User: The target is a bacterial protein containing a DUF1993 domain, and the binder is an 85-residue minibinder.

Target sequence: MLYDLTVVQFSKMLNNLSAILVKGEGFAEAKKIEMSVLLNSRLAPDQFNLTRQVQIACDTAKLAVARLTGQEDSAPKHEDNETTLAELQARIASVVDYLATFTAEDFTGAETRKITHRRWEDKYLTGRDFALEHAIPNIYFHVTTAYAILRHNGVEVGKKDYLGAMPFKS

Starting binder: GEPDYEALASGALAELRGLVRELRREGGEEKAKRALEVLEYLQEVFDRAKERGEPNKSLFVLYIAAESLRRVVERLIAEAKAANQ

The two are predicted to dock like this:
Amino acid sequence: MLYDLTVVQFSKMLNNLSAILVKGEGFAEAKKIEMSVLLNSRLAPDQFNLTRQVQIACDTAKLAVARLTGQEDSAPKHEDNETTLAELQARIASVVDYLATFTAEDFTGAETRKITHRRWEDKYLTGRDFALEHAIPNIYFHVTTAYAILRHNGVEVGKKDYLGAMPFKS
Amino acid sequence: GEPDYEALASGALAELRGLVRELRREGGEEKAKRALEVLEYLQEVFDRAKERGEPNKSLFVLYIAAESLRRVVERLIAEAKAANQ
């Protein structure tokens, strides 16, 4: 249910993003391009750069799980001040580690929990609608955009890198 | 030979994740004390690795993960104290 769709899937998508960024670093090294050039790259002048796409993907995963489980007040805080790939990789890993502290039992009642936000005034979403309508599409948007920035710059990443390993059965 | 700082930090971090789950579920002074001890041990591991002049990306990643969970532990302990008032 929501645990599998968030904790499990967001962790997988963030780890896939980490692997994609490693390929970006390898590309930059091979082409003698400063990694900061890729980190500051964007698809359009009015869109966020690669650094910001990664930061938002991490925040979306972290805060979605925290809100769905009623744990927002104890969620770790991340400052948006990374300037290196190593710092971004550390942020990804810290969010994956945070997500790993949750179990399916923590999601009891999550589907009907009222999720609020300052920008929504006195309106709310149920946890189910928040996950399906906001958090899930939002993290996938930012992971895909990070992928697209790198692909656009010539990094050899494809759909396989984005989807990652499939949980095939035999 | 030299200590495997990555393995030491990884193992302690795994224990810390388990302690966070327990603190969130039921709290308790013993779990809180143990979590703080594991955090101090992690700091010692990172300090020793730094003194040896062998920084690496994996240890940096583990360090940031540990600091993030430190904040979680501190907030859970503070919430438990407030609930007792």

What is the site like?

Advisor: It centres on the target helix running through Ala86 to Thr101, which offers small alanines and the acidic Asp97, and on a loop carrying Asp73, Pro76 and Lys77. The binder meets it with helices 1 and 3. All structures and outcomes here are computed, not measured. Each trial mutates the best design so far, called the parent, and is compared with it.

User: What does leucine in place of Arg21, on helix 1, do?

Advisor: Predicted affinity falls. Arg21 lies against the target's Thr101 and hydrogen-bonds to its Ala100 backbone. A leucine side chain cannot form that bond, which may be why the model finds no reliable placement for this variant.

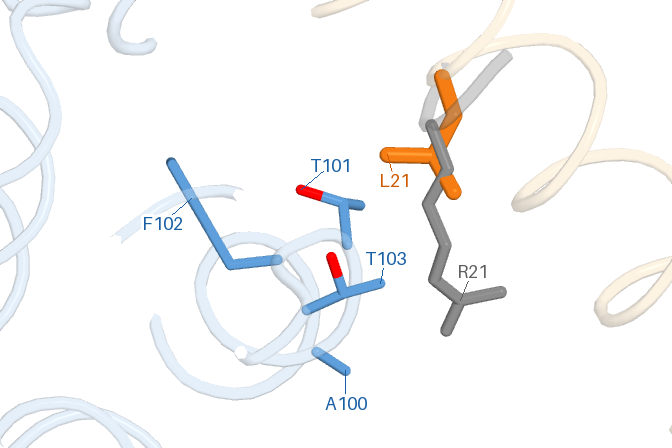
Leucine (orange) in place of binder Arg21 (gray), with target Ala100, Thr101, Phe102 and Thr103 in blue. In every panel, a dashed line is a polar contact in that particular model; the text goes by what most predictions agree on, which may be fewer bonds.

User: And valine in place of Phe60, on helix 3?

Advisor: It ranks worse. The phenylalanine ring covers target Ala86, Glu87 and Ala90. Valine is probably too short to span that patch, though its pose is uncertain.

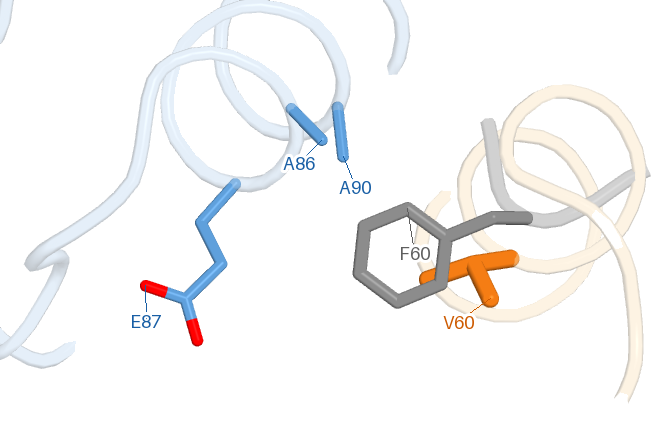
Valine in place of Phe60, with target Ala86, Glu87 and Ala90.

User: What about glutamate in place of Arg17, on helix 1?

Advisor: This mutation is expected to reduce affinity. Arg17 touches target Thr101 and forms a salt bridge with target Asp97. No dependable complex emerges, but glutamate would plausibly turn that attraction into repulsion.

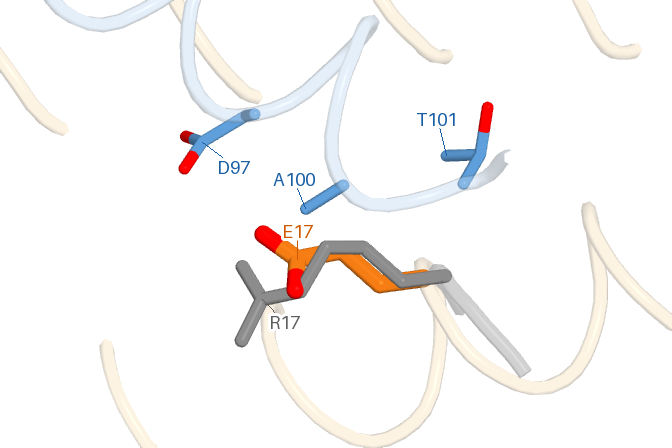
Glutamate in place of Arg17, with target Asp97, Ala100 and Thr101.

User: How does aspartate in place of Arg24, further along that helix, fare?

Advisor: The variant is less likely to bind, by the model. Arg24 rests against target Gln71 and Phe102 and hydrogen-bonds to both the backbone and side chain of target Thr101. Aspartate's position is unresolved, but a short hydrogen-bond acceptor seems a poor substitute for a long donor.

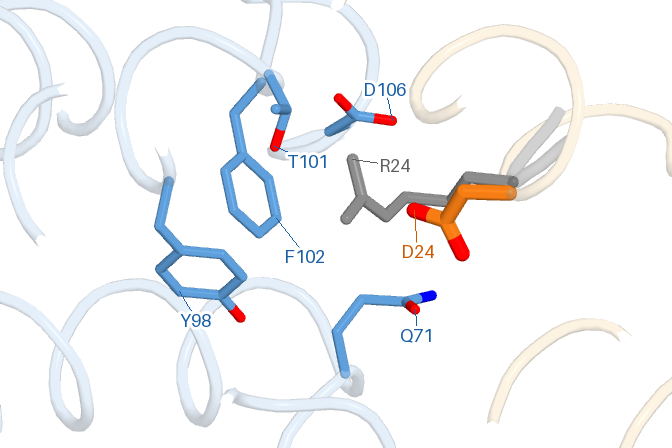
Aspartate in place of Arg24, overlaid on the parent's pose, with target Gln71, Thr101 and Phe102.

User: And glutamate in place of Arg75, on helix 3?

Advisor: Predicted affinity drops. Arg75 lies along Asp73 and Ser74 of the target loop, hydrogen-bonding to the Asp73 backbone. Glutamate cannot donate that bond and may repel the aspartate, although there is no trustworthy pose to confirm this.

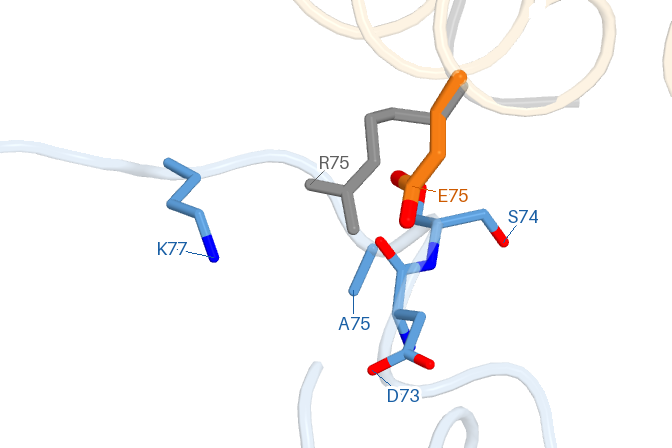
Glutamate in place of Arg75, overlaid on the parent's pose, with target Asp73, Ser74 and Lys77.

User: What happens with leucine in place of Val72, one turn away?

Advisor: The design ranks worse. Val72 nestles against target Pro76 and Tyr98. Leucine is also hydrophobic but longer, so it may crowd them; the model cannot settle where this variant sits.

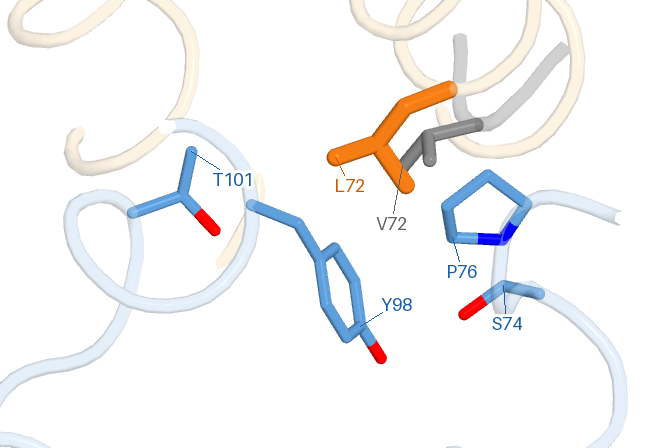
Leucine in place of Val72, with target Ser74, Pro76 and Tyr98.

User: And valine in place of Leu69, also on helix 3?

Advisor: That is expected to reduce affinity. Leu69 only grazes target Tyr98 and Thr101, and the variant's placement is unreliable, so the contacts do not explain the loss.

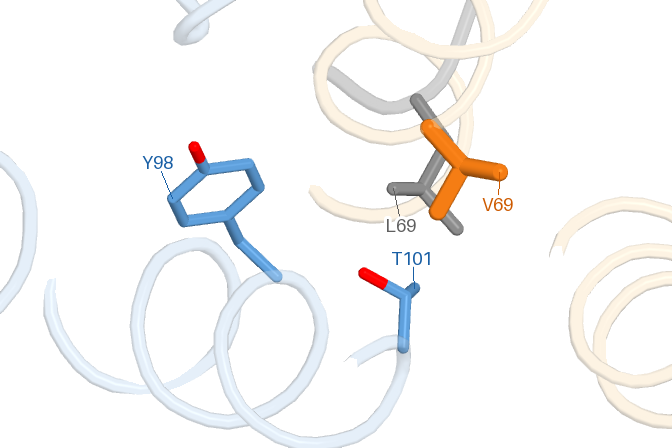
Valine in place of Leu69, with target Tyr98 and Thr101.

User: What does glutamate in place of Arg21 do?

Advisor: By the model, binding becomes less likely. Like leucine, glutamate cannot replace arginine as a hydrogen-bond donor to the target's Ala100 backbone. That could explain both results, though this pose is also uncertain. The starting design is still the parent.

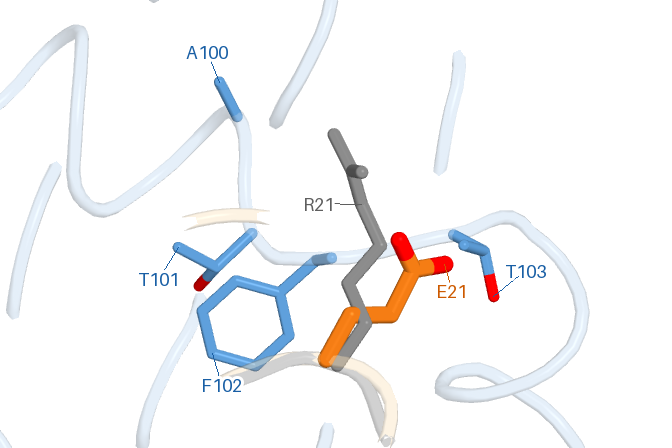
Glutamate in place of Arg21, overlaid on the parent's pose, with target Ala100 and Thr101.

User: How about lysine in place of Glu79, near the end of helix 3?

Advisor: Predicted affinity rises, and the variant becomes the parent. Glu79 holds a negative charge close to target Asp73, whereas Lys79 merely brushes target Gly70 and Gln71. With so little new contact, the gain probably comes from relieving repulsion.

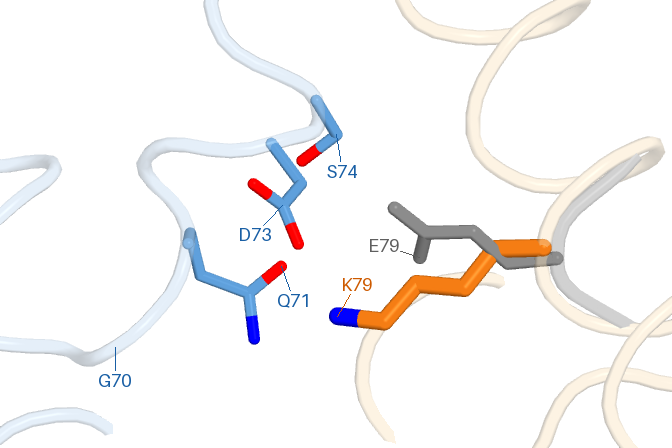
Lysine in place of Glu79, with target Gly70, Gln71 and Asp73.

User: And glutamate in place of Arg24?

Advisor: It ranks far worse. The variant has no convincing pose, and glutamate cannot mimic arginine's hydrogen bonding to target Thr101. Both acids lose here despite their different lengths, suggesting that charge or donor ability matters beyond reach alone.

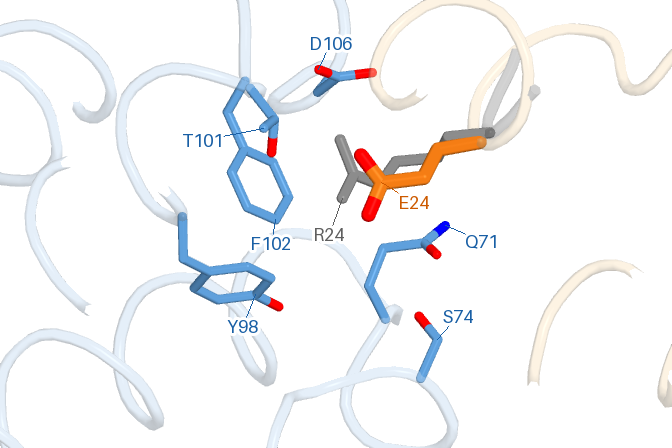
Glutamate in place of Arg24, overlaid on the parent's pose, with target Gln71, Thr101, Phe102 and Asp106.

User: What about arginine in place of Ala65, on helix 3?

Advisor: This is expected to enhance affinity greatly, and it is carried forward with Lys79. Alanine touches target Ser94 and Asp97. Arginine keeps those contacts, reaches target Ala93 and forms a salt bridge with Asp97. The extra reach and complementary charge apparently outweigh a lost contact between binder Phe60 and target Ala90.

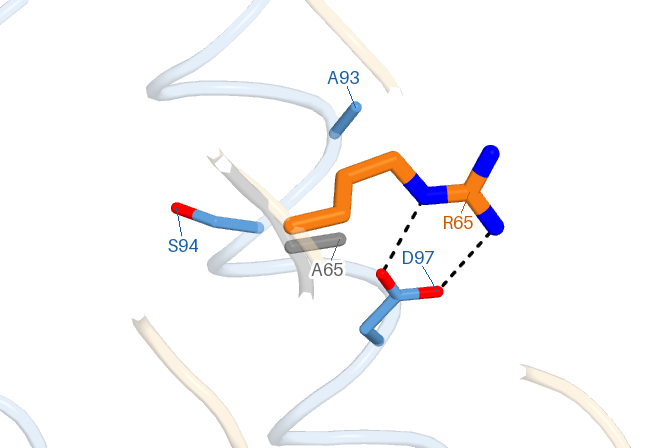
Arginine in place of Ala65, with target Ala93, Ser94 and Asp97.

User: And lysine in place of Arg65?

Advisor: Predicted affinity is about unchanged, so the parent keeps arginine. Lysine meets the same target residues without the salt bridge, while binder Phe60 regains target Ala90 and loses target Ala86. A long, positive side chain may therefore matter more than that particular bridge.

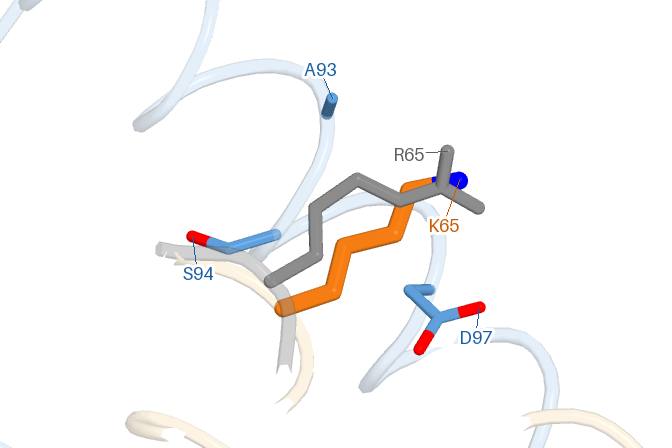
Lysine in place of Arg65, with target Ala93, Ser94 and Asp97.

User: How does tyrosine in place of Arg17 fare?

Advisor: The variant is far less likely to bind, by the model. Tyrosine touches target Asp97 and hydrogen-bonds to it, but gives up the salt bridge and the contact with target Thr101. Its bulky, rigid ring may fit this spot poorly.

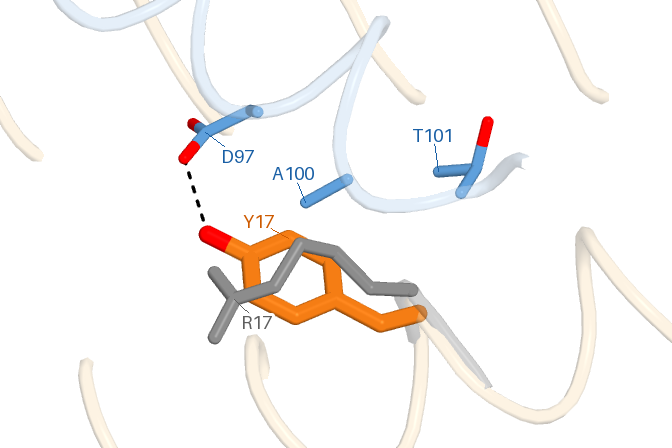
Tyrosine in place of Arg17, with target Asp97, Ala100 and Thr101.

User: What about valine in place of Arg17, together with glutamate in place of Arg71?

Advisor: The pair ranks better, and both mutations join the parent. Val17 forgoes the salt bridge to target Asp97 and settles against target Ala100 and Thr101, whose methyl groups suit a small hydrophobic residue. On helix 3, Arg71 leans on target Lys77; Glu71 instead hydrogen-bonds to that residue's backbone and touches target Pro76. Binder Leu69 also gains contact with Asp97. Binder Arg65 may make a second positive partner for Asp97 unnecessary, but neither mutation is tried alone, so neither can take the credit.

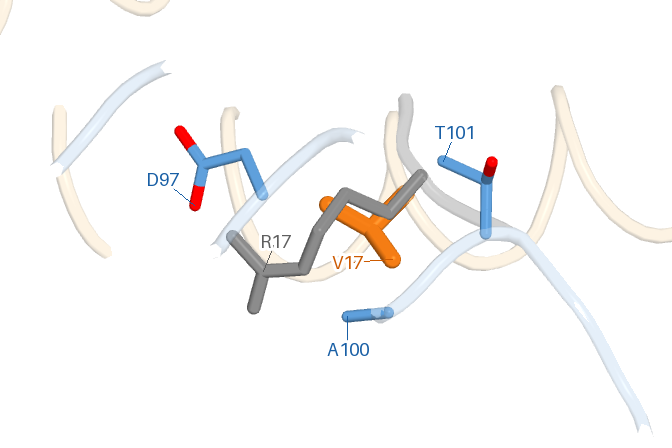
Valine in place of Arg17, with target Asp97, Ala100 and Thr101.

User: And asparagine in place of Arg21?

Advisor: It ranks about level with the parent, which keeps Arg21. Here arginine touches target Thr101 and Thr103 and bonds to the Ala100 backbone. Asparagine still touches Thr101, and hydrogen-bonds to its backbone and to target Asp106. Unlike leucine and glutamate, it has a side-chain donor, which may be why it is tolerated.

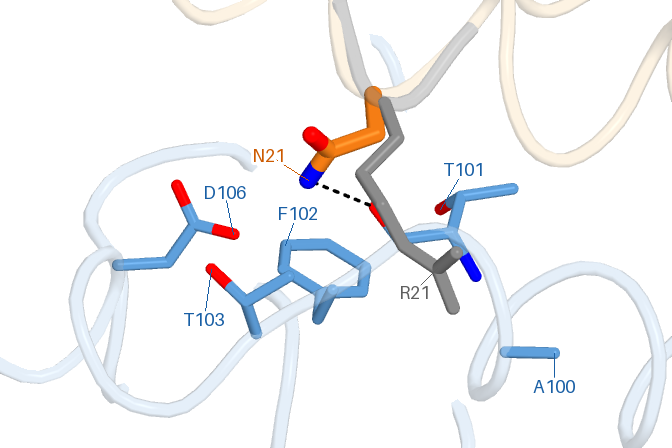
Asparagine in place of Arg21, with target Ala100, Thr101, Thr103 and Asp106.

User: Which design is best overall?

Advisor: The one carrying Val17, Arg65, Glu71 and Lys79, which ranks far better than the start. Its interface is predicted with confidence, and in this complex binder Lys79 forms a salt bridge with target Asp73.

Final binder: GEPDYEALASGALAELVGLVRELRREGGEEKAKRALEVLEYLQEVFDRAKERGEPNKSLFVLYIRAESLREVVERLIAKAKAANQ

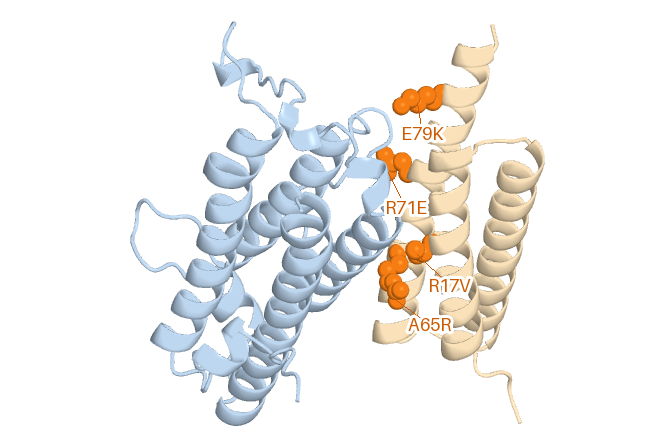
The final complex, with the target pale blue, the binder pale orange and side chains that differ from the start as orange spheres.

User: What does this target want from a binder?

Advisor: The predictions favor positive side chains facing its aspartates: arginine or lysine at binder position 65 for target Asp97, and lysine at 79 for target Asp73. They also favor donors that reach the target backbone: arginine at binder positions 24 and 75, and arginine or asparagine at 21.

For packing, they favor the binder's large Phe60 against the target helix and its compact Val72 against target Pro76 and Tyr98, with leucine retained at 69. Binder Val17 and Glu71 are supported only as a pair.

In the binder, they argue against acids at 17, 21, 24, 75 and 79, tyrosine at 17, leucine at 21 or 72, and valine at 60 or 69.